Student: What surface of the target does this binder cover?

Tutor: It covers a mostly helical face of a phage tail assembly chaperone protein (E, or 41 or 14) from Bacillota, where hydrophobic side chains lie among polar and charged ones. All the structures and outcomes we discuss are computed rather than measured, and real binding may differ.

Student: The target sequence is MFDISLVSKRYFEVKFENGLSLKVEPPKLGVIKKITALSKTRNEDAMDDLAEAVKMILSKNKNGYKVTDEIIDEIDFDQLNEILTAYFEWLAKTKNTPN

The starting design, a 94-residue minibinder, is SPSGNETPEERAERMNRIALLFLQMLELASKNLGIELHMDAARERAAEAAANGEELDPEEVLTDEQYARLEAIVDANEARADRLFRQVQALQAQ

Folding the sequences together gives this model.
């Protein structure tokens, strides 16, 4: 019998150019509530809303690192795309992990 | 291959369209996480009650039919998110 539980808890890993590496936890109820509030936004500020969503996602990390607006403001759009693309791919894989 | 000669206005519109799609995907993921946490809490309470010899509160019981309905909603939201993600990928490739 294959038992995936023998593998270390899986995190979404993000590595920034400055050497910072974050192990992001799966989203929890508190994060869900905040993301749901953002998802009600349908205006011209979509990029700002997305940046705030990414900040909330990355802020729940195992490292205890405080993700600040200064860190988020340093991310360009291509990097934001890469983070979110990888995040959604990771979410899909983690959900399908057998047990 | 990436697009080479997009105007600034075209780039801003593409960036905005991608951002809106990601926000919709986050909304769907958030809805599904809420549903899955609800189902997990019901399973966890049932396991604790059984281990402690306690009866479940009827208000906390999910029937097999209710689980099936919730799983179908999750699957539908995942399928919708997958379609949105393909649109993101198409816009990223321009």
């Amino acid at each position: 019998m294959f038992d995936i539980s023998l593998v270390s808890k899986r995190y979404f890993e993000v590595k920034f150019e400055n050497g910072l590496s974050l192990k992001v936890e799966p989203p929890k109820l508190g994060v869900i509530k905040k993301i749901t509030a953002l998802s009600k936004t349908r205006n011209e500020d979509a990029m700002d809303d997305l940046a705030e969503a990414v900040k909330m996602i990355l802020s729940k990390n195992k490292n205890g690192y405080k993700v600040t607006d200064e860190i988020i403001d340093e991310i360009d759009f291509d990097q934001l795309n890469e983070i979110l693309t990888a995040y959604f791919e990771w979410l899909a894989k983690t959900k399908n992990t057998p047990n | 291959s990436p697009s080479g000669n997009e105007t600034p206005e075209e780039r801003a519109e593409r960036m905005n369209r991608i951002a809106l799609l990601f926000l919709q995907m986050l909304e769907l993921a958030s809805k599904n996480l809420g549903i899955e946490l609800h189902m997990d809490a019901a399973r966890e309470r049932a396991a604790e009650a059984a281990a402690n010899g306690e009866e479940l509160d009827p208000e906390e019981v999910l029937t097999d039919e209710q689980y099936a309905r919730l799983e179908a909603i999750v699957d539908a939201n995942e399928a919708r998110a997958d379609r949105l993600f393909r649109q993101v990928q198409a816009l990223q490739a321009q």

How do they meet?

Tutor: The binder's first helix supplies most of the interface, running from target Phe77 and Asp78, past Leu50 and Phe88, to Ile32 and Leu29. Its second helix meets target Asn81, Thr85, Glu89 and Lys95. Each substitution is made in the binder and judged against the working design, meaning the best one so far.

Student: Does Leu26Phe make a better binder than the starting design?

Tutor: Yes, it is predicted to be better. Leu26, in the first helix, rests against target Phe88. Phenylalanine keeps that contact and also reaches target Ile35, Ile57, Leu84 and Tyr87, so the larger ring probably fills hydrophobic space that leucine leaves open. This becomes the working design.

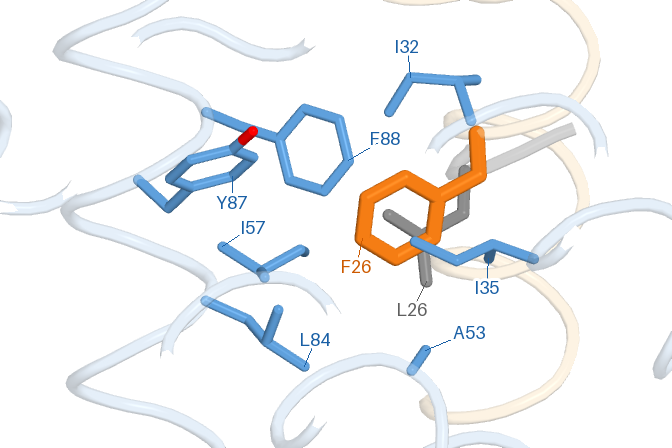
Leu26Phe, with the old side chain in gray, the new one in orange and target residues, including Ile35, Ile57, Leu84 and Phe88, in blue. Dashes in these pictures mark polar contacts in a single prediction; the text goes by what most predictions agree on, which may be fewer bonds.

Student: Compare Glu36Asp with the working design. Which is expected to bind more tightly?

Tutor: Neither; they look equivalent in the prediction. Glu36, in the binder's first helix, only grazes target Lys95, and the shorter aspartate does the same with the same charge. Glu36 stays.

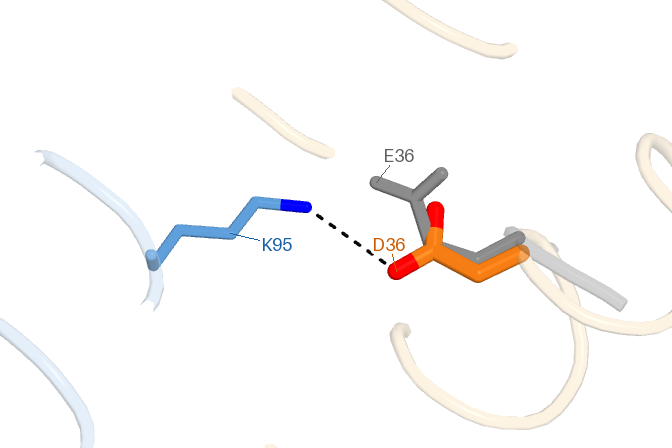
Glu36Asp beside target Lys95.

Student: True or false: Phe22Val costs the binder some of its predicted binding.

Tutor: True, and the predicted loss is large. Phe22, in the first helix, nestles among target Leu50, Leu84 and Phe88. The valine variant cannot be placed reliably on the target, so its contacts are unknown. A small, branched side chain probably cannot fill the ring's space, and valine also suits helices less well. Phe22 stays.

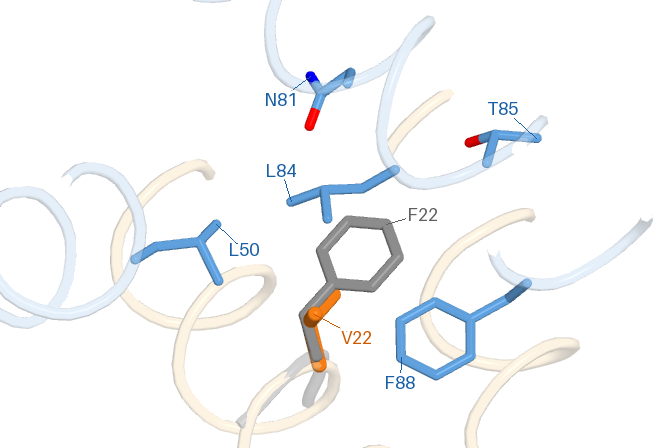
Phe22Val laid onto the earlier design's pose, with target Leu50, Leu84 and Phe88.

Student: Is the Glu36Lys version a better binder than the working design?

Tutor: No, they are predicted to be on par. Like glutamate, the lysine only brushes target Lys95, and it adds a faint touch on target Thr97. Since even reversing the charge makes little difference, this position seems to contribute little here. The substitution is not kept.

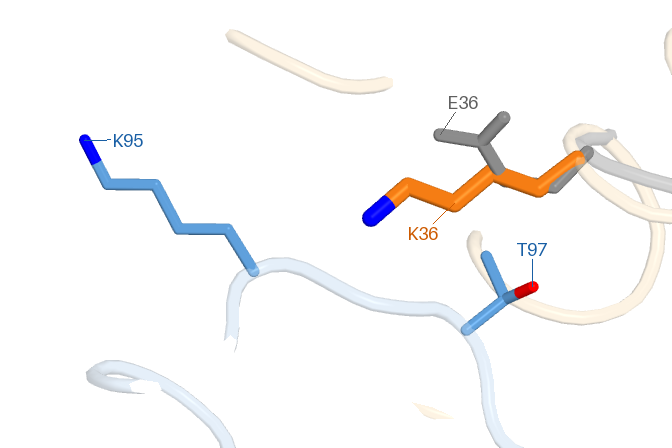
Glu36Lys with target Lys95 and Thr97.

Student: Which should hold the target more tightly, Met25Leu or the working design?

Tutor: Neither has a computed advantage. Both hydrophobic side chains lie against target Phe88 from the first helix. Elsewhere, binder Phe26 gains contact with target Ala53, and binder Phe85 with target Phe88, but these additions bring no clear benefit. Met25 remains.

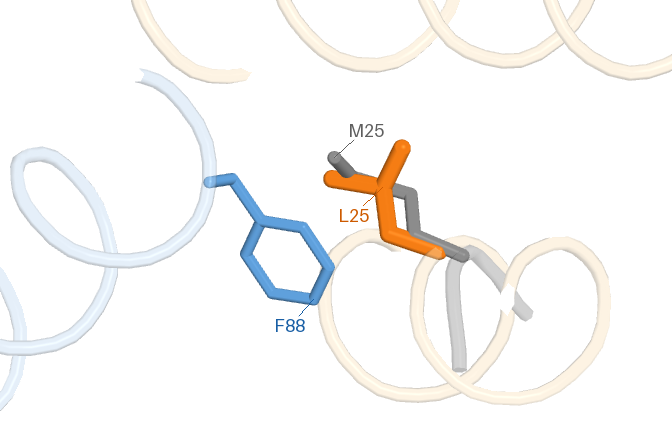
Met25Leu next to target Phe88.

Student: True or false: Leu23Phe + Ala29Tyr weakens the modelled binding.

Tutor: False; the pair is predicted to gain binding. Both sit in the first helix. Leu23 contacts target Ala46, Asp49 and Leu50, whereas Phe23 gives up Ala46, keeps the others and adds Ile35, Leu38, Ser39 and Ala53. Binder Ala29 hardly reaches target Ile32, while Tyr29 settles against target Pro27, Ile32 and Leu91.

The rings plausibly cover enough hydrophobic surface to outweigh the contacts lost between binder Ala19 and target Met47, and between binder Leu20 and target Ala46. Because the substitutions arrive together, neither can take the credit alone. Both enter the working design.

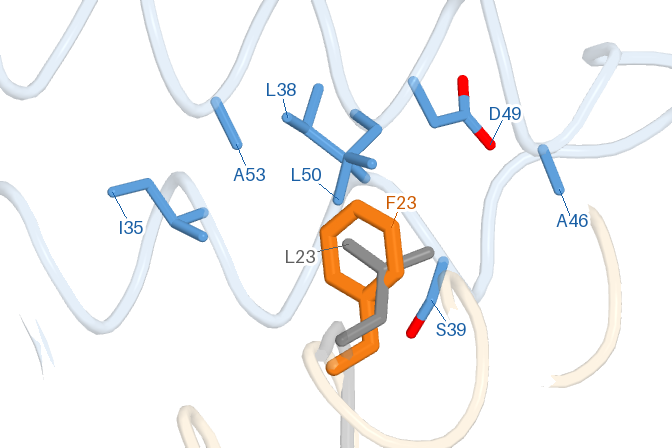
Leu23Phe among target Ile35, Leu38, Ser39, Asp49, Leu50 and Ala53.

Student: Does Tyr67Phe improve on that design?

Tutor: No, the predictions put them level. Position 67 is in the binder's second helix, and neither ring makes lasting contact with the target, so removing the hydroxyl has no evident bearing on the interface. Tyr67 stays.

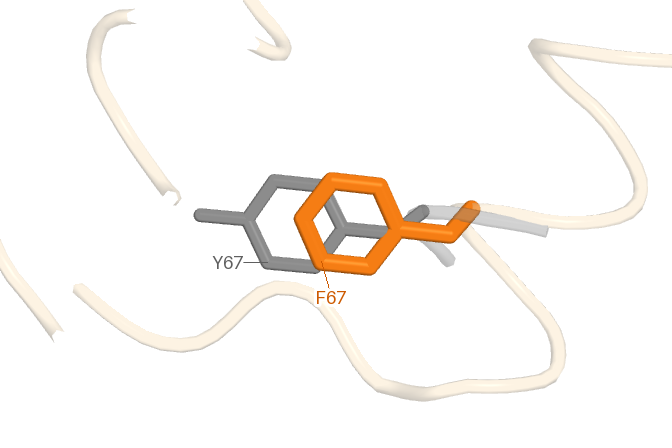
Tyr67Phe, with no target residue close enough to be drawn.

Student: Between Phe22Ile + Phe26Tyr and the working design, which is the tighter binder in the prediction?

Tutor: The working design, by a wide predicted margin. Its Phe22 contacts target Leu50, Leu84 and Phe88, and its Phe26 contacts target Ile35, Ile57, Leu84 and Phe88. The variant has no dependable bound arrangement to inspect. Losing the ring at 22 may hurt, as with valine, and a hydroxyl at 26 may suit its oily surroundings poorly, but this trial cannot separate the effects. Neither is kept.

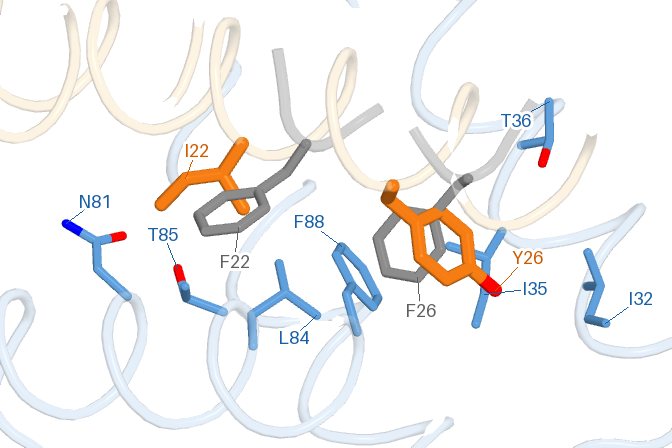
Phe22Ile + Phe26Tyr with target residues including Ile32, Ile35, Leu84 and Phe88.

Student: True or false: Ser1Gly gives up some expected binding.

Tutor: False; binding is predicted to be retained. This residue sits in a loop at the very start of the binder, and neither serine nor glycine engages the target consistently. Ser1 remains.

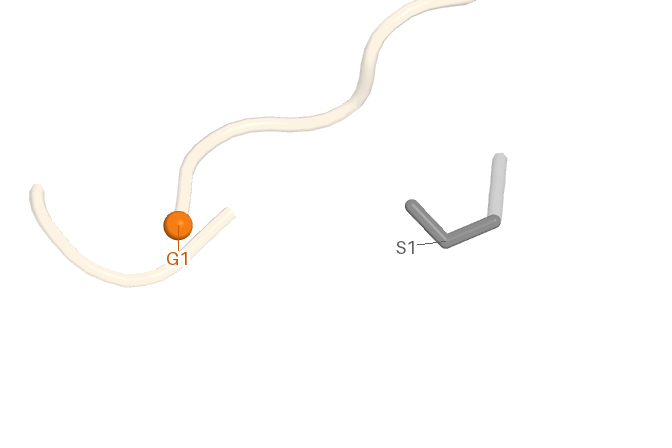
Ser1Gly, with the old binder laid onto the new pose and no target residue near enough to be drawn.

Student: Is Ser30Glu a better binder than the working design?

Tutor: Yes, the prediction makes it the better binder. Ser30, in the first helix, contacts target Ile32. Glutamate keeps that contact and extends to target Lys33 and Thr36, forming a salt bridge with the lysine and a hydrogen bond to the threonine. Binder Glu27 also comes to rest against target Thr36. The longer, negatively charged side chain seems well matched to this polar border of the hydrophobic patch. Glu30 is carried forward.

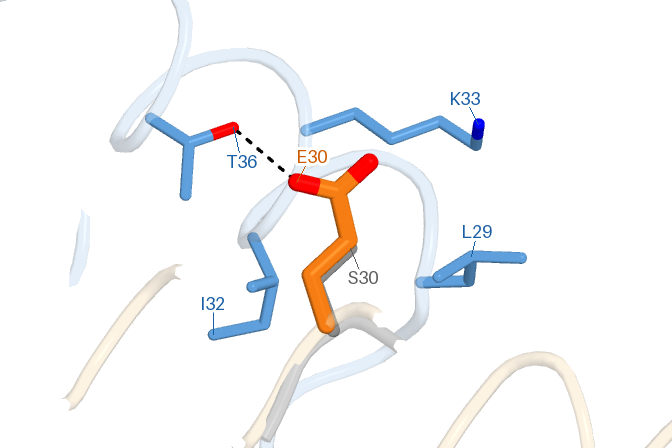
Ser30Glu with target Leu29, Ile32, Lys33 and Thr36.

Student: Compare Phe26Tyr + Gln92Phe with the updated working design. Which should bind more tightly?

Tutor: The working design; the variant is predicted to be far worse. Tyr26 still meets target Ile35 and Phe88, but trades Ile57 and Leu84 for Ile32 and Tyr87. In the binder's second helix, Gln92 hydrogen-bonds to target Thr85, whereas Phe92 lies against the polar target residues Asp78, Asn81 and Glu82. The salt bridge from binder Glu30 to target Lys33 also disappears.

The hydroxyl may displace the ring at 26, and the ring at 92 may be a poor partner for acidic neighbours. Either or both could be responsible, and both are discarded.

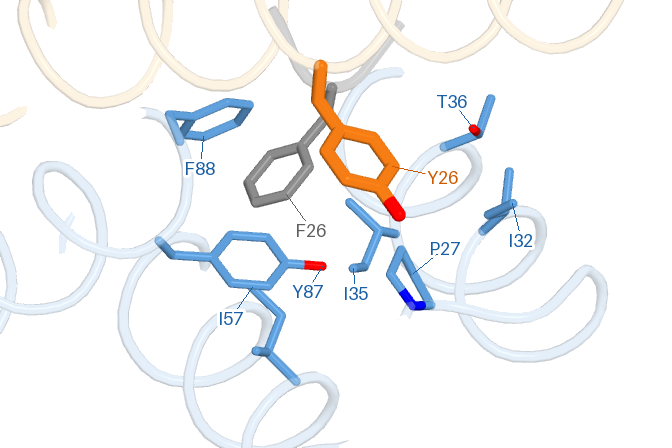
Phe26Tyr among target Ile32, Ile35, Ile57, Tyr87 and Phe88.

Student: True or false: Glu36Asn + Gln92Met costs some predicted binding.

Tutor: False; the computed binding holds. In the current working design, Glu36 forms a salt bridge with target Lys95, while Asn36 has no regular partner on the target. Met92 exchanges glutamine's hydrogen bond to target Thr85 for contact with target Asn81. Those polar links may be worth little, perhaps because water competes for them, or the new contact may compensate. The working design is unchanged.

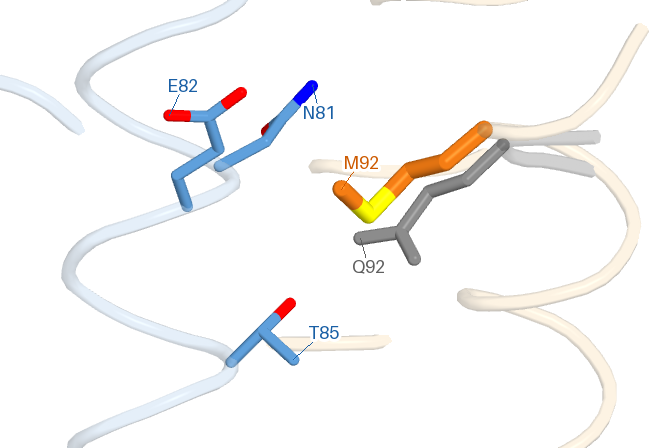
Gln92Met with target Asn81, Glu82 and Thr85.

Student: Does Ala12Arg make a better binder?

Tutor: No, it is predicted to be about as good. Although position 12 belongs to the binder's first helix, neither alanine nor the long, positive arginine holds a persistent contact with the target. Ala12 stays.

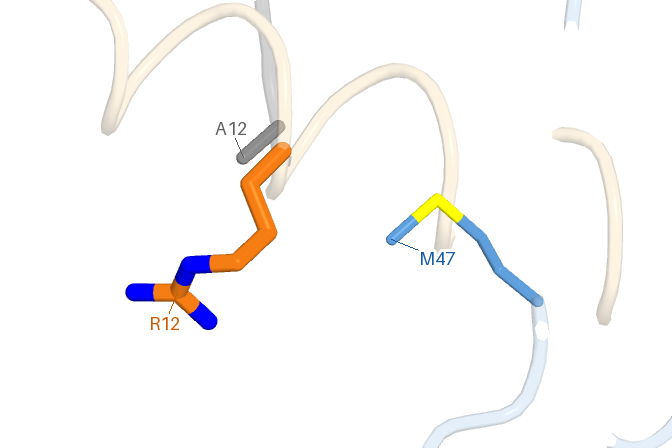
Ala12Arg with target Met47.

Student: Which is expected to bind more tightly, Asp40Asn or the working design?

Tutor: Neither; their modelled binding is much the same. Asp40 lies farther along the binder's first helix without a stable target contact, and neutral asparagine finds none either. Asp40 is retained.

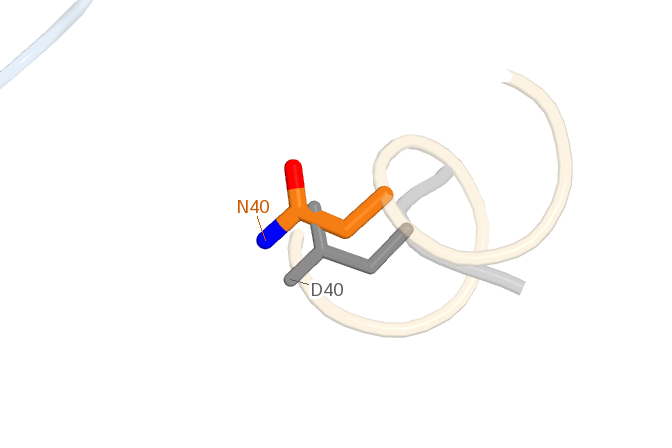
Asp40Asn, with no target residue within drawing distance.

Student: True or false: Gly34Ala reduces the computed binding.

Tutor: False; binding is expected to be preserved. Gly34, in the first helix, only skims target Leu29, while alanine's methyl group sits against it. Binder Phe22 also gains contact with target Asn81. Alanine generally favors helices more than glycine does, yet neither that nor the added contacts yields a clear gain. Gly34 stays.

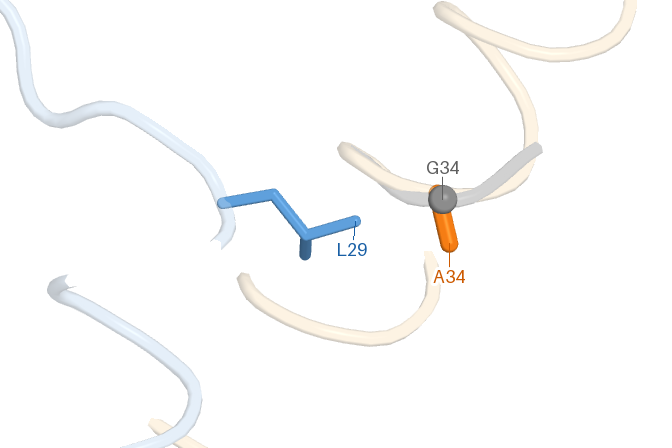
Gly34Ala beside target Leu29.

Student: Is the Glu27Asp version better than the working design?

Tutor: No, they are on par in the prediction. Glu27 leans on target Thr36 from the first helix, and the shorter aspartate scarcely reaches it. That suggests this particular contact matters little. Glu27 remains.

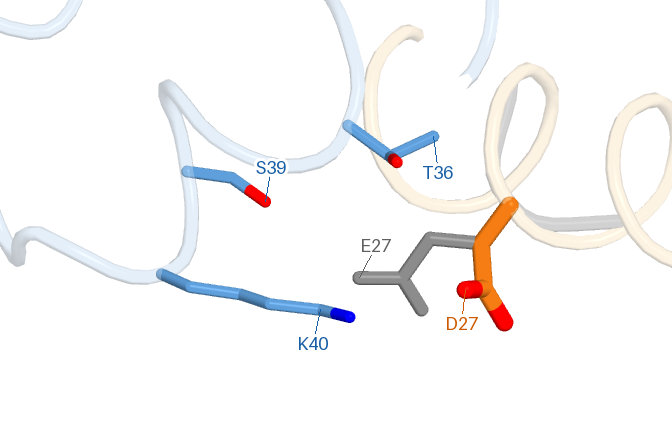
Glu27Asp with target Thr36, Ser39 and Lys40.

Student: Compare Gln92Met alone with the working design. Which should bind more tightly?

Tutor: Neither; they are predicted to be equivalent. Methionine again replaces the hydrogen bond to target Thr85 with contact at target Asn81, which binder Phe22 now touches too. The outcome is similar with or without Glu36Asn, which suggests that the salt bridge from binder Glu36 is dispensable. Gln92 stays.

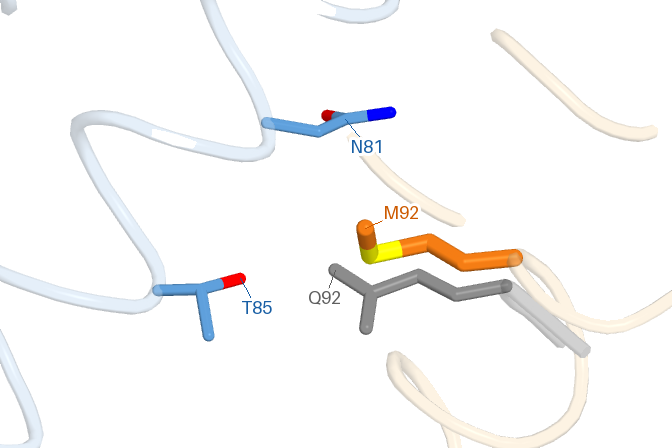
Gln92Met with target Asn81 and Thr85.

Student: Which design comes out best overall?

Tutor: The one carrying Leu23Phe + Leu26Phe + Ala29Tyr + Ser30Glu. It is predicted to be far better than the starting design, and its interface is modelled with confidence.

Its sequence is SPSGNETPEERAERMNRIALLFFQMFELYEKNLGIELHMDAARERAAEAAANGEELDPEEVLTDEQYARLEAIVDANEARADRLFRQVQALQAQ

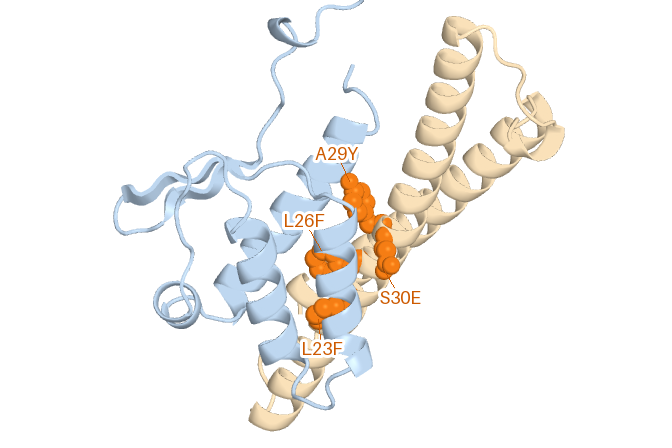
The whole final complex, with the target in pale blue, the binder in pale orange and the side chains that differ from the start as orange spheres.

Student: So what does this target want from a binder?

Tutor: The predictions favor a helix that presents large aromatic side chains to the target's hydrophobic face. At the centre, they favor phenylalanine at binder position 22, against target Leu50, Leu84 and Phe88, and at 26, against target Ile35, Ile57, Leu84 and Phe88. Binder Phe23 and Tyr29, favored as a pair, extend that coverage toward target Leu38 and Leu91. At the polar border, glutamate is favored at binder position 30, where it reaches target Lys33 and Thr36.

Binder position 25 accepts methionine or leucine, and 92 accepts glutamine or methionine. The substitutions tried at 1, 12, 27, 34, 36, 40 and 67 make little predicted difference, even where a contact comes or goes. The predictions argue most directly against replacing binder Phe22 with a small, branched side chain. They also suggest caution with tyrosine at 26 and phenylalanine at 92, which appear only in much poorer designs, though always alongside another substitution.